Student: The target is a FAS1-like dehydratase domain-containing protein.

Target sequence: MIGREYPPVELTIERERVEAFARAVGADPAQGVPPTFAAVYGLFATAPQLFQDAEAAVDVANLLHAEQEFEWSRHPEVGETVIAQGRIVSDQHRRGMRFLGFETTASGRGELFCRSKALFIIRGRQP

Starting minibinder: SESLRAFYEDDSVVVTIRDKNGKEQKFRIPYSELGVKELALPALPNIDFEKIAKSPDSKIFPIKDKDGKVVANVAVYKDGDKYFGLFYEIPQ

A model of the two together, with the target as the first chain:
């Protein structure tokens, strides 16, 4: 499935959601959008497209989130419109397990500002 | 550029943080220090952060460097039978 791209998702960085996230993680929302809010506008905004893709056939019930990486050149501002897009960047099958790499790009004001990658391990039935 | 990487092992999560100056720090956080056996993938897209912030079943754990300075938090919360973690790097 390497190279499978999903349609871009448009979302606005909503103040109330940023503040709720900040309270949940012990962040001060006056310091701006918490860096790991990238999970919200990146992975959480795009991963449902992957999980609902019948051709990718991701067995979510047996899925482990083995790794999450974020890389930022800047953070978005409250009120900013973000375009997020996910794609499959690796897909390997090994010893009854599937290793699926899912990358999300996030852009605002015409500028890519965050790239993130999840590694999913989907377990099969064990011998 | 800044980066954060979380790698979930059988008994711990390993977090690597790189700041704007390229300084990189690595932390190993045993799940036992978080009061759990493991951390699961959050339910997508229906995470309710207000519920997490108010829940008696959620706790915020500081991540400290060698000098005892808090450099990040992990918020551990329960949803159903599973525990989940959310990370936040504290600005300097």
């Amino acid at each position: 499935m390497i190279g499978r791209e999903y349609p871009p998702v448009e979302l606005t960085i909503e103040r109330e959601r940023v503040e709720a996230f900040a309270r949940a993680v012990g962040a001060d929302p006056a310091q701006g959008v918490p860096p790991t809010f990238a999970a919200v506008y990146g992975l959480f905004a795009t991963a449902p497209q992957l999980f609902q893709d019948a051709e990718a056939a991701v067995d979510v019930a047996n899925l482990l989130h083995a790794e999450q990486e974020f890389e930022w050149s800047r953070h978005p501002e409250v009120g900013e419109t973000v375009i997020a897009q996910g794609r499959i960047v690796s897909d390997q099958h090994r010893r009854g397990m599937r290793f699926l790499g899912f990358e999300t790009t996030a852009s605002g004001r015409g500028e890519l500002f965050c790239r993130s990658k999840a590694l999913f391990i989907i377990r099969g039935r064990q011998p | 550029s800044e980066s954060l990487r979380a790698f979930y092992e059988d008994d711990s999560v390993v977090v690597t943080i790189r700041d704007k100056n390229g300084k990189e720090q690595k932390f190993r956080i045993p799940y036992s220090e978080l009061g759990v056996k493991e951390l699961a993938l959050p339910a997508l897209p229906n995470i309710d952060f207000e519920k997490i912030a108010k829940s008696p079943d959620s706790k915020i754990f500081p991540i400290k460097d060698k000098d005892g300075k808090v450099v990040a938090n992990v918020a551990v919360y329960k949803d159903g039978d599973k525990y989940f973690g959310l990370f936040y790097e504290i600005p300097q």

Tutor: All structures and binding outcomes here are computed predictions, not measurements.

Student: What does I60V do in the first trial?

Tutor: Predicted affinity holds steady, so the starting design remains the parent. Ile60, on the binder's fourth strand, rests against target Val25. The smaller valine keeps that contact and also meets target Gly26, which binder Tyr88 gives up.

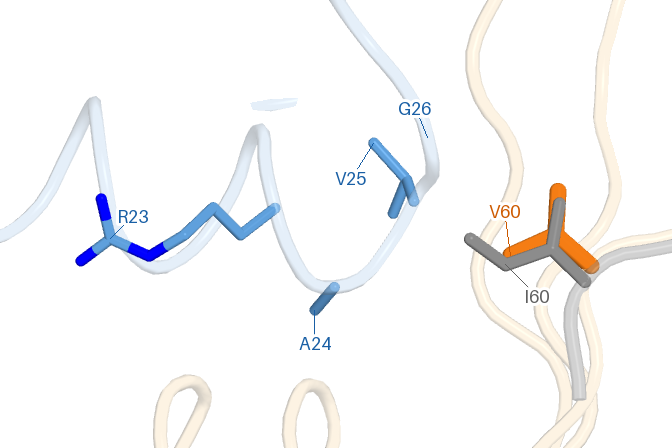
I60V near target Ala24, Val25 and Gly26, with the old side chain gray, the new one orange and target residues blue. The close-ups each come from a single predicted structure, whose polar contacts are dashed; a bond that most other predictions lack is treated as absent in the text.

Student: And E50D, in the binder's first helix?

Tutor: Predicted affinity is about the same, and the parent stays. Binder Glu50 touches target Ala20 and forms a salt bridge with target Arg23. Aspartate, one carbon shorter, loses the Ala20 contact but still pairs with the arginine.

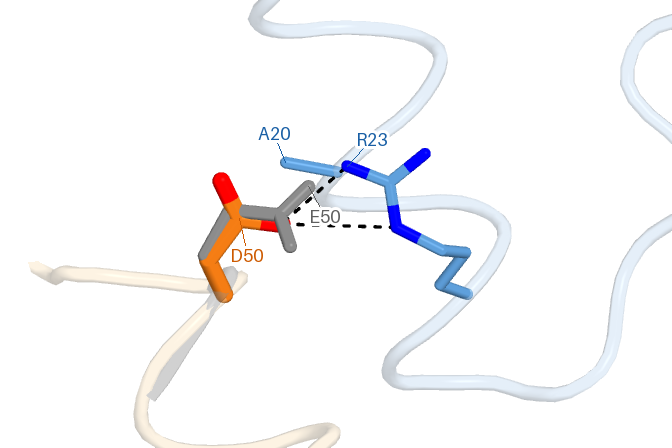
E50D beside target Ala20 and Arg23.

Student: What happens with I60W?

Tutor: Predicted affinity falls. Tryptophan keeps the contact with target Val25, adds Gly26 and hydrogen-bonds to the backbone of target Ala24. However, binder Asn73 loses its hydrogen bond to the Val25 backbone. Since isoleucine and valine both fit, the large ring may be crowding its neighbors.

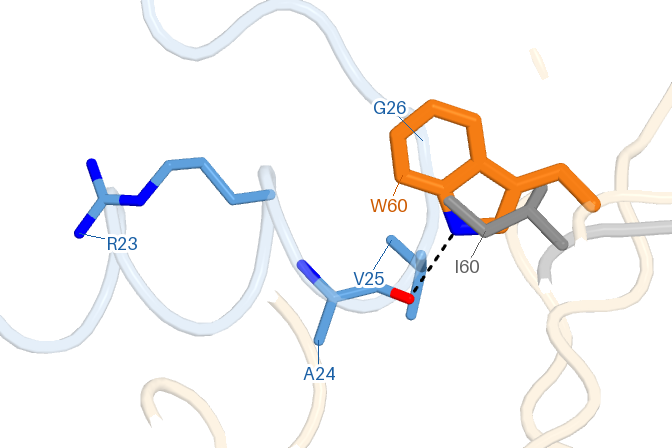
I60W with target Ala24, Val25 and Gly26.

Student: How does the pair F7L/N73I fare?

Tutor: It lowers predicted affinity. On the binder's first strand, Leu7 lies against target Glu67 as phenylalanine does. On the fifth, Ile73 cannot make asparagine's side-chain hydrogen bond and only grazes target Val25 and Gly26. That loss is a plausible cause, but neither mutation is tested alone.

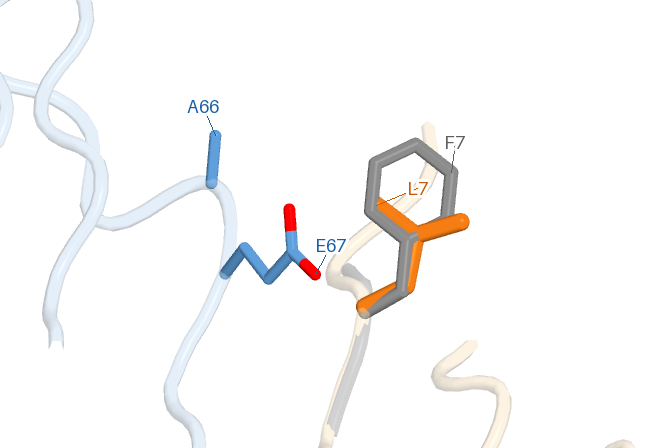
F7L next to target Ala66 and Glu67.

Student: What about F49W?

Tutor: There is no real change in predicted affinity, so it is not kept. Phe49, in the binder's helix, nestles among target Arg17, Ala20, Phe21, Ala24 and Val40. Tryptophan trades Arg17 for target Phe44, which binder Leu44 releases. Binder Asn73 loses its hydrogen bond here too, so that loss does not always bring a fall.

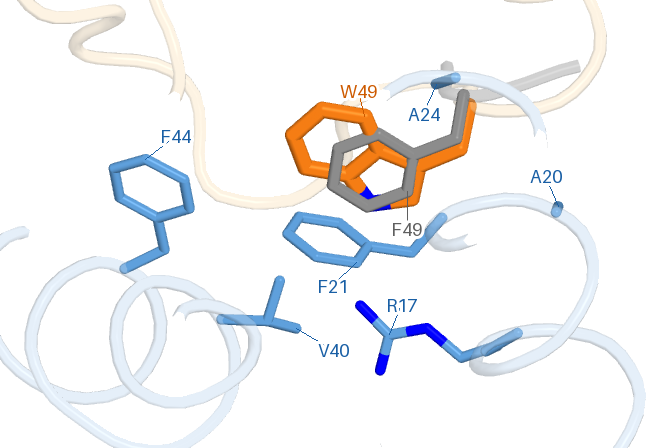
F49W among target Arg17, Ala20, Phe21, Ala24, Val40 and Phe44.

Student: What comes of F7N/E50F?

Tutor: Predicted affinity stays level, and the parent stands. Binder Asn7 adds a hydrogen bond to target Glu67, while binder Arg5 loses its salt bridge there. Binder Phe50 still touches target Ala20 but has no charge to pair with target Arg23. Either these salt bridges matter little or the new interactions offset them.

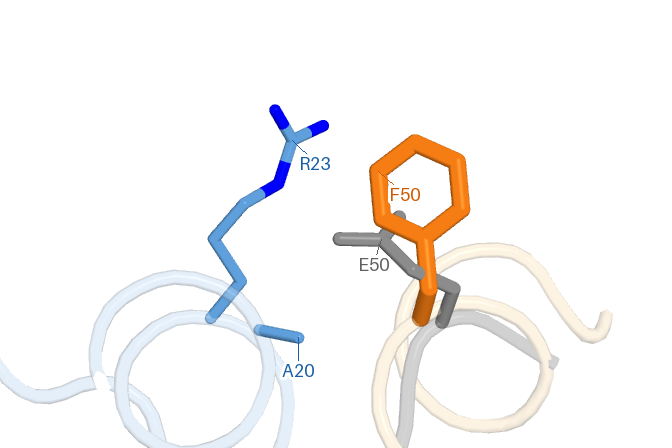
E50F beside target Ala20 and Arg23.

Student: And L44M/I47Y, in the binder's loop?

Tutor: Predicted affinity hardly moves, and neither is retained. In the parent, both residues lean on target Phe44. Binder Met44 shifts to target Val60, while binder Tyr47 stays on Phe44 and hydrogen-bonds to target His65. Losses elsewhere, including binder Glu50's salt bridge, may cancel any gain.

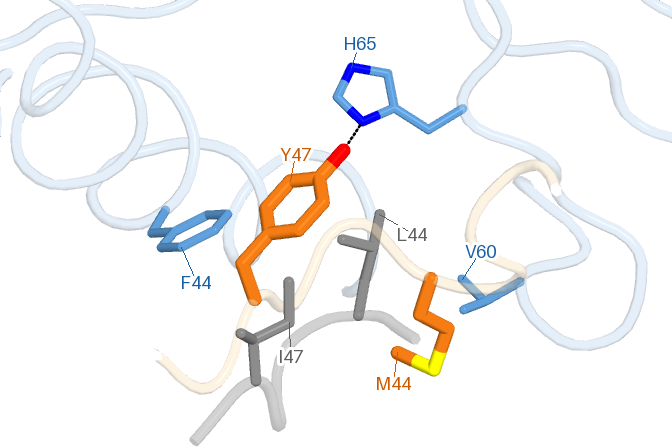
L44M/I47Y near target Phe44, Val60 and His65, with the old binder laid onto the new pose.

Student: How does F49N compare with the parent?

Tutor: Predicted affinity drops. Of the target patch that phenylalanine covers, the small, polar asparagine reaches only Phe21. With tryptophan tolerated, the likely lesson is that this mostly hydrophobic helical surface suits a large ring.

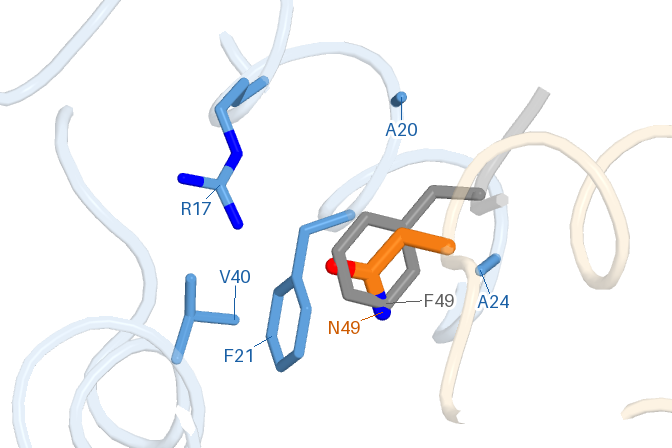
F49N among target Arg17, Ala20, Phe21, Ala24 and Val40.

Student: What does Y8W do?

Tutor: Predicted affinity rises, and this variant becomes the parent. Tyr8, on the binder's first strand, touches target Ala66 and shares a backbone hydrogen bond with it. Tryptophan keeps both and spreads over target His65, Glu67 and Gln68. The broader cover of the target's strand seems to outweigh binder Arg5 letting go of Glu67.

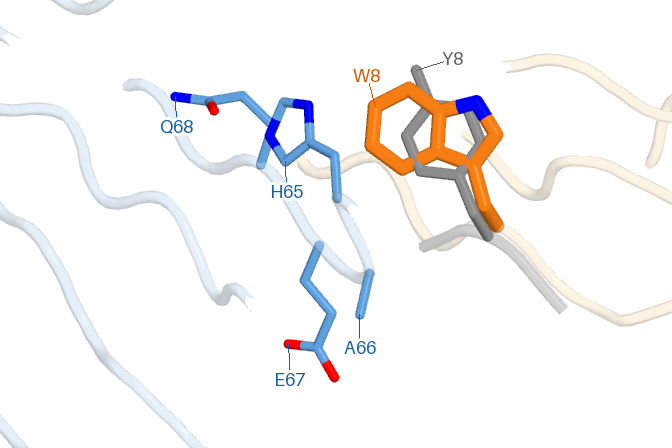
Y8W along target His65, Ala66, Glu67 and Gln68.

Student: With Trp8 in place, what about R5H/L86S?

Tutor: Predicted affinity falls. Binder His5 keeps arginine's contact with target Glu69 and gains a hydrogen bond to target Glu67. On the binder's sixth strand, Leu86 sits against target Phe21 and Val25, which serine merely brushes. Losing that hydrophobic contact could explain the fall, though the two effects cannot be separated.

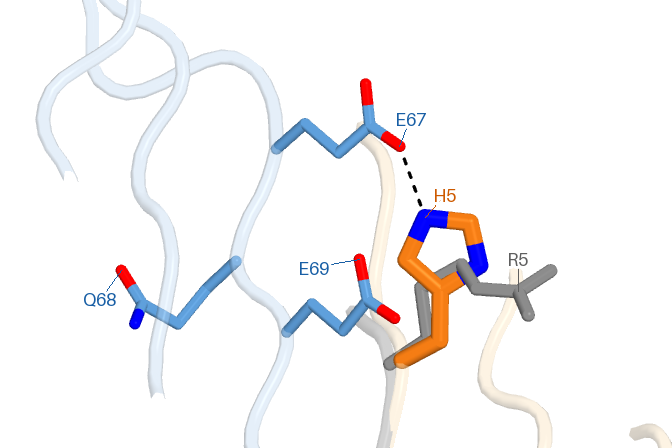
R5H alongside target Glu67, Gln68 and Glu69.

Student: What is the effect of L44D?

Tutor: Predicted affinity is essentially unchanged, as is the parent. Binder Leu44 touches target Phe44, whereas aspartate finds no lasting partner. Meanwhile binder Leu41 reaches target Phe120, and the backbone of binder Pro45 hydrogen-bonds to target Arg17, so the loop may adjust to compensate.

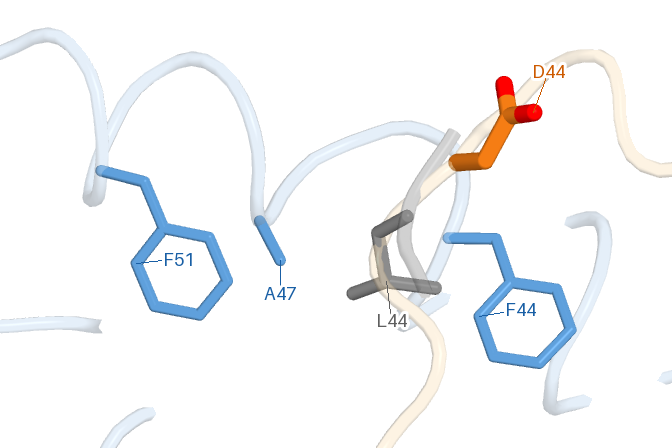
L44D with target Phe44, Ala47 and Phe51.

Student: And L41Y/F87Y?

Tutor: That pair brings predicted affinity down. Binder Tyr41 touches target His65 as leucine does, and binder Tyr87, on the sixth strand, keeps the backbone hydrogen bond to target Thr36. Contacts shift elsewhere, with binder Glu2 no longer resting on target Trp72 and His75, but they do not clearly explain the result.

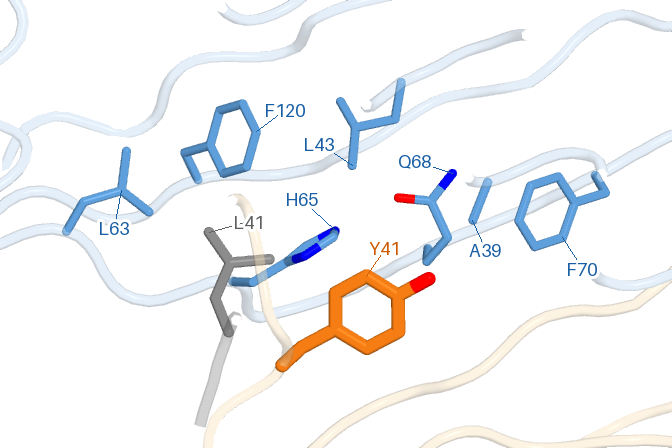
L41Y with target Leu43, Leu63, His65, Gln68, Phe70 and Phe120.

Student: How does A6I/F49W turn out?

Tutor: Predicted affinity declines. Binder Ile6 keeps alanine's backbone pairing with target Gln68, and binder Trp49 adds a contact with target Phe44. F49W alone is neutral on the earlier parent, which casts suspicion on the bulkier, branched isoleucine, although the contacts reveal no cause.

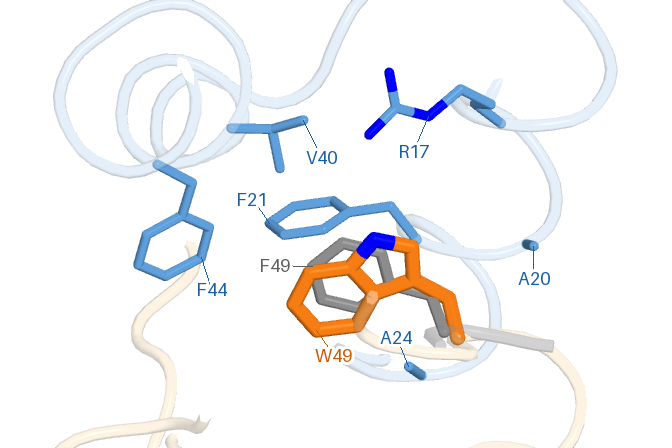
F49W near target Ala20, Phe21, Val40 and Phe44.

Student: What about P45V/F87Y?

Tutor: Predicted affinity falls here as well. In the binder's loop, Pro45 touches target Pro48, while valine makes no stable contact. Binder Tyr87 again keeps the backbone bond to target Thr36. Proline's rigidity may help shape the loop, but F87Y appears in both this pair and L41Y/F87Y, so either mutation could be responsible.

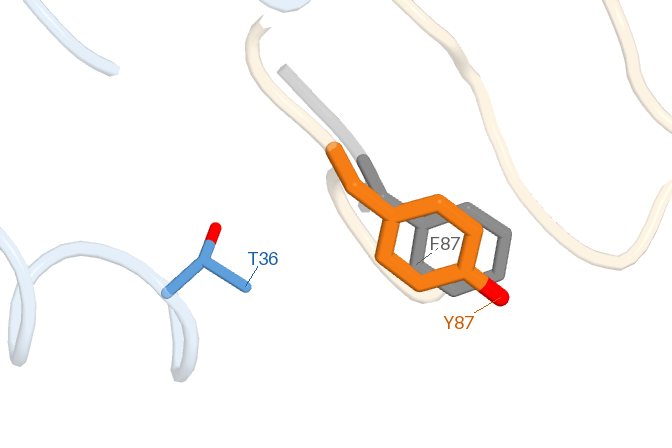
F87Y beside target Thr36.

Student: What happens with L4F/W8V?

Tutor: Predicted affinity rises, and both mutations pass into the new parent. On the binder's first strand, Phe4 keeps leucine's backbone bond to target Phe70 and its contacts with target Phe70 and Trp72, and also reaches target Thr36. Binder Val8 gives up tryptophan's spread but stays paired with target Ala66. Binder Arg5 regains its salt bridge with target Glu67, and binder Leu41 forms a backbone hydrogen bond with target His65. The new ring may suit its aromatic neighbors, and valine may leave the loop room to settle, but neither can take the credit alone.

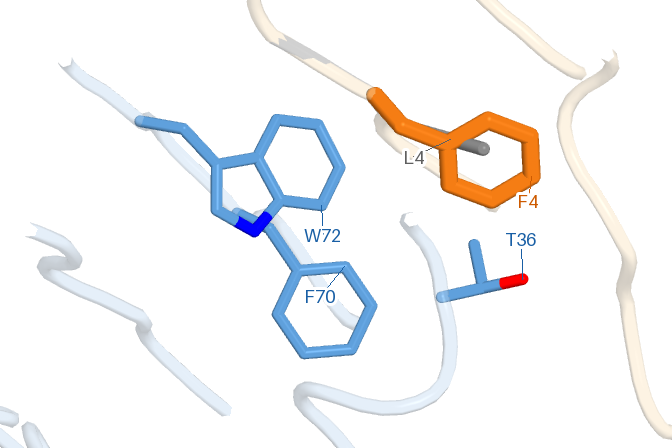
L4F among target Thr36, Phe70 and Trp72.

Student: On that parent, what does E2Q do?

Tutor: It leaves predicted affinity about where it is, and is not adopted. Binder Glu2 rests on target Trp72 and hydrogen-bonds to target His75. Glutamine retains only the backbone pairing with Trp72, suggesting that the side chain contributes little here.

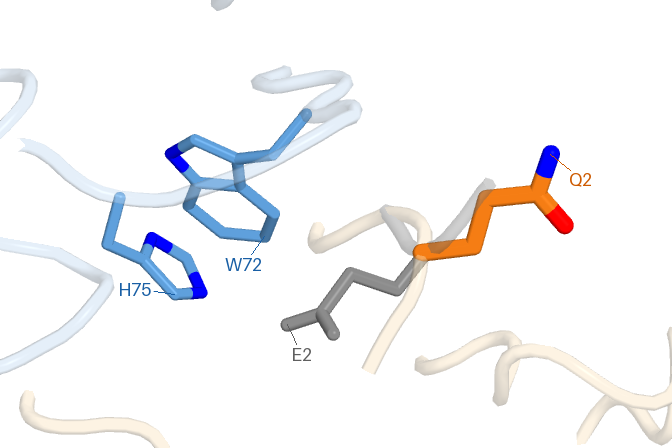
E2Q next to target Trp72 and His75.

Student: And L41R?

Tutor: Predicted affinity falls sharply. Binder Leu41 pairs its backbone with target His65 and lies against that residue, Glu67 and Gln68. Arginine touches only target Leu64. Binder Pro42 and Ala43 also lose hold of His65, and Pro42 leaves target Phe44. The long, charged side chain probably cannot fit leucine's place and dislodges this stretch of loop.

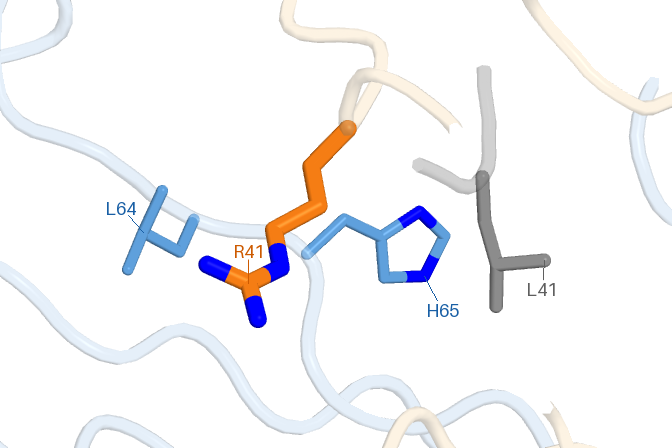
L41R near target Leu64 and His65, with the old binder laid onto the new pose.

Student: Which design is best overall?

Tutor: The one from the L4F/W8V trial, which differs from the start by L4F/Y8V and has far higher predicted affinity, with a confidently modelled interface.

Its sequence: SESFRAFVEDDSVVVTIRDKNGKEQKFRIPYSELGVKELALPALPNIDFEKIAKSPDSKIFPIKDKDGKVVANVAVYKDGDKYFGLFYEIPQ

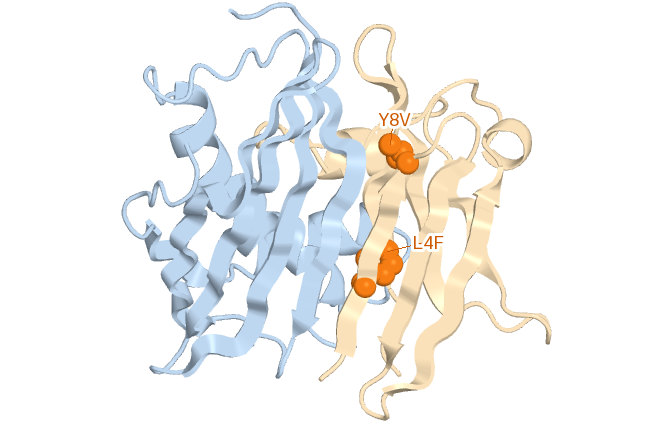
The whole final complex, with the target pale blue, the binder pale orange and the side chains changed by L4F/Y8V as orange spheres.

Student: So what does this target want from a binder?

Tutor: The predictions favor a first strand that pairs its backbone with the target's, through binder positions 2, 4, 6 and 8 opposite target Trp72, Phe70, Gln68 and Ala66. The best combination has aromatic Phe4, small Ala6 and compact Val8, although tryptophan at position 8 also improves on tyrosine. Beside that strand, they favor leucine at binder position 41, with its loop lying against target His65.

On the target's helices, they favor hydrophobic cover: a large aromatic residue at binder position 49 over target Ala20, Phe21 and Val40, and a modest aliphatic one at binder position 60 against target Val25. Binder Leu86, Asn73, Pro45 and Phe87 look worth keeping, though that evidence comes only from paired mutations. Binder positions 2, 44 and 50 tolerate the changes tried.

The changes to avoid, by these predictions, are a small polar residue at binder position 49, a bulky ring at 60 and, above all, arginine at 41.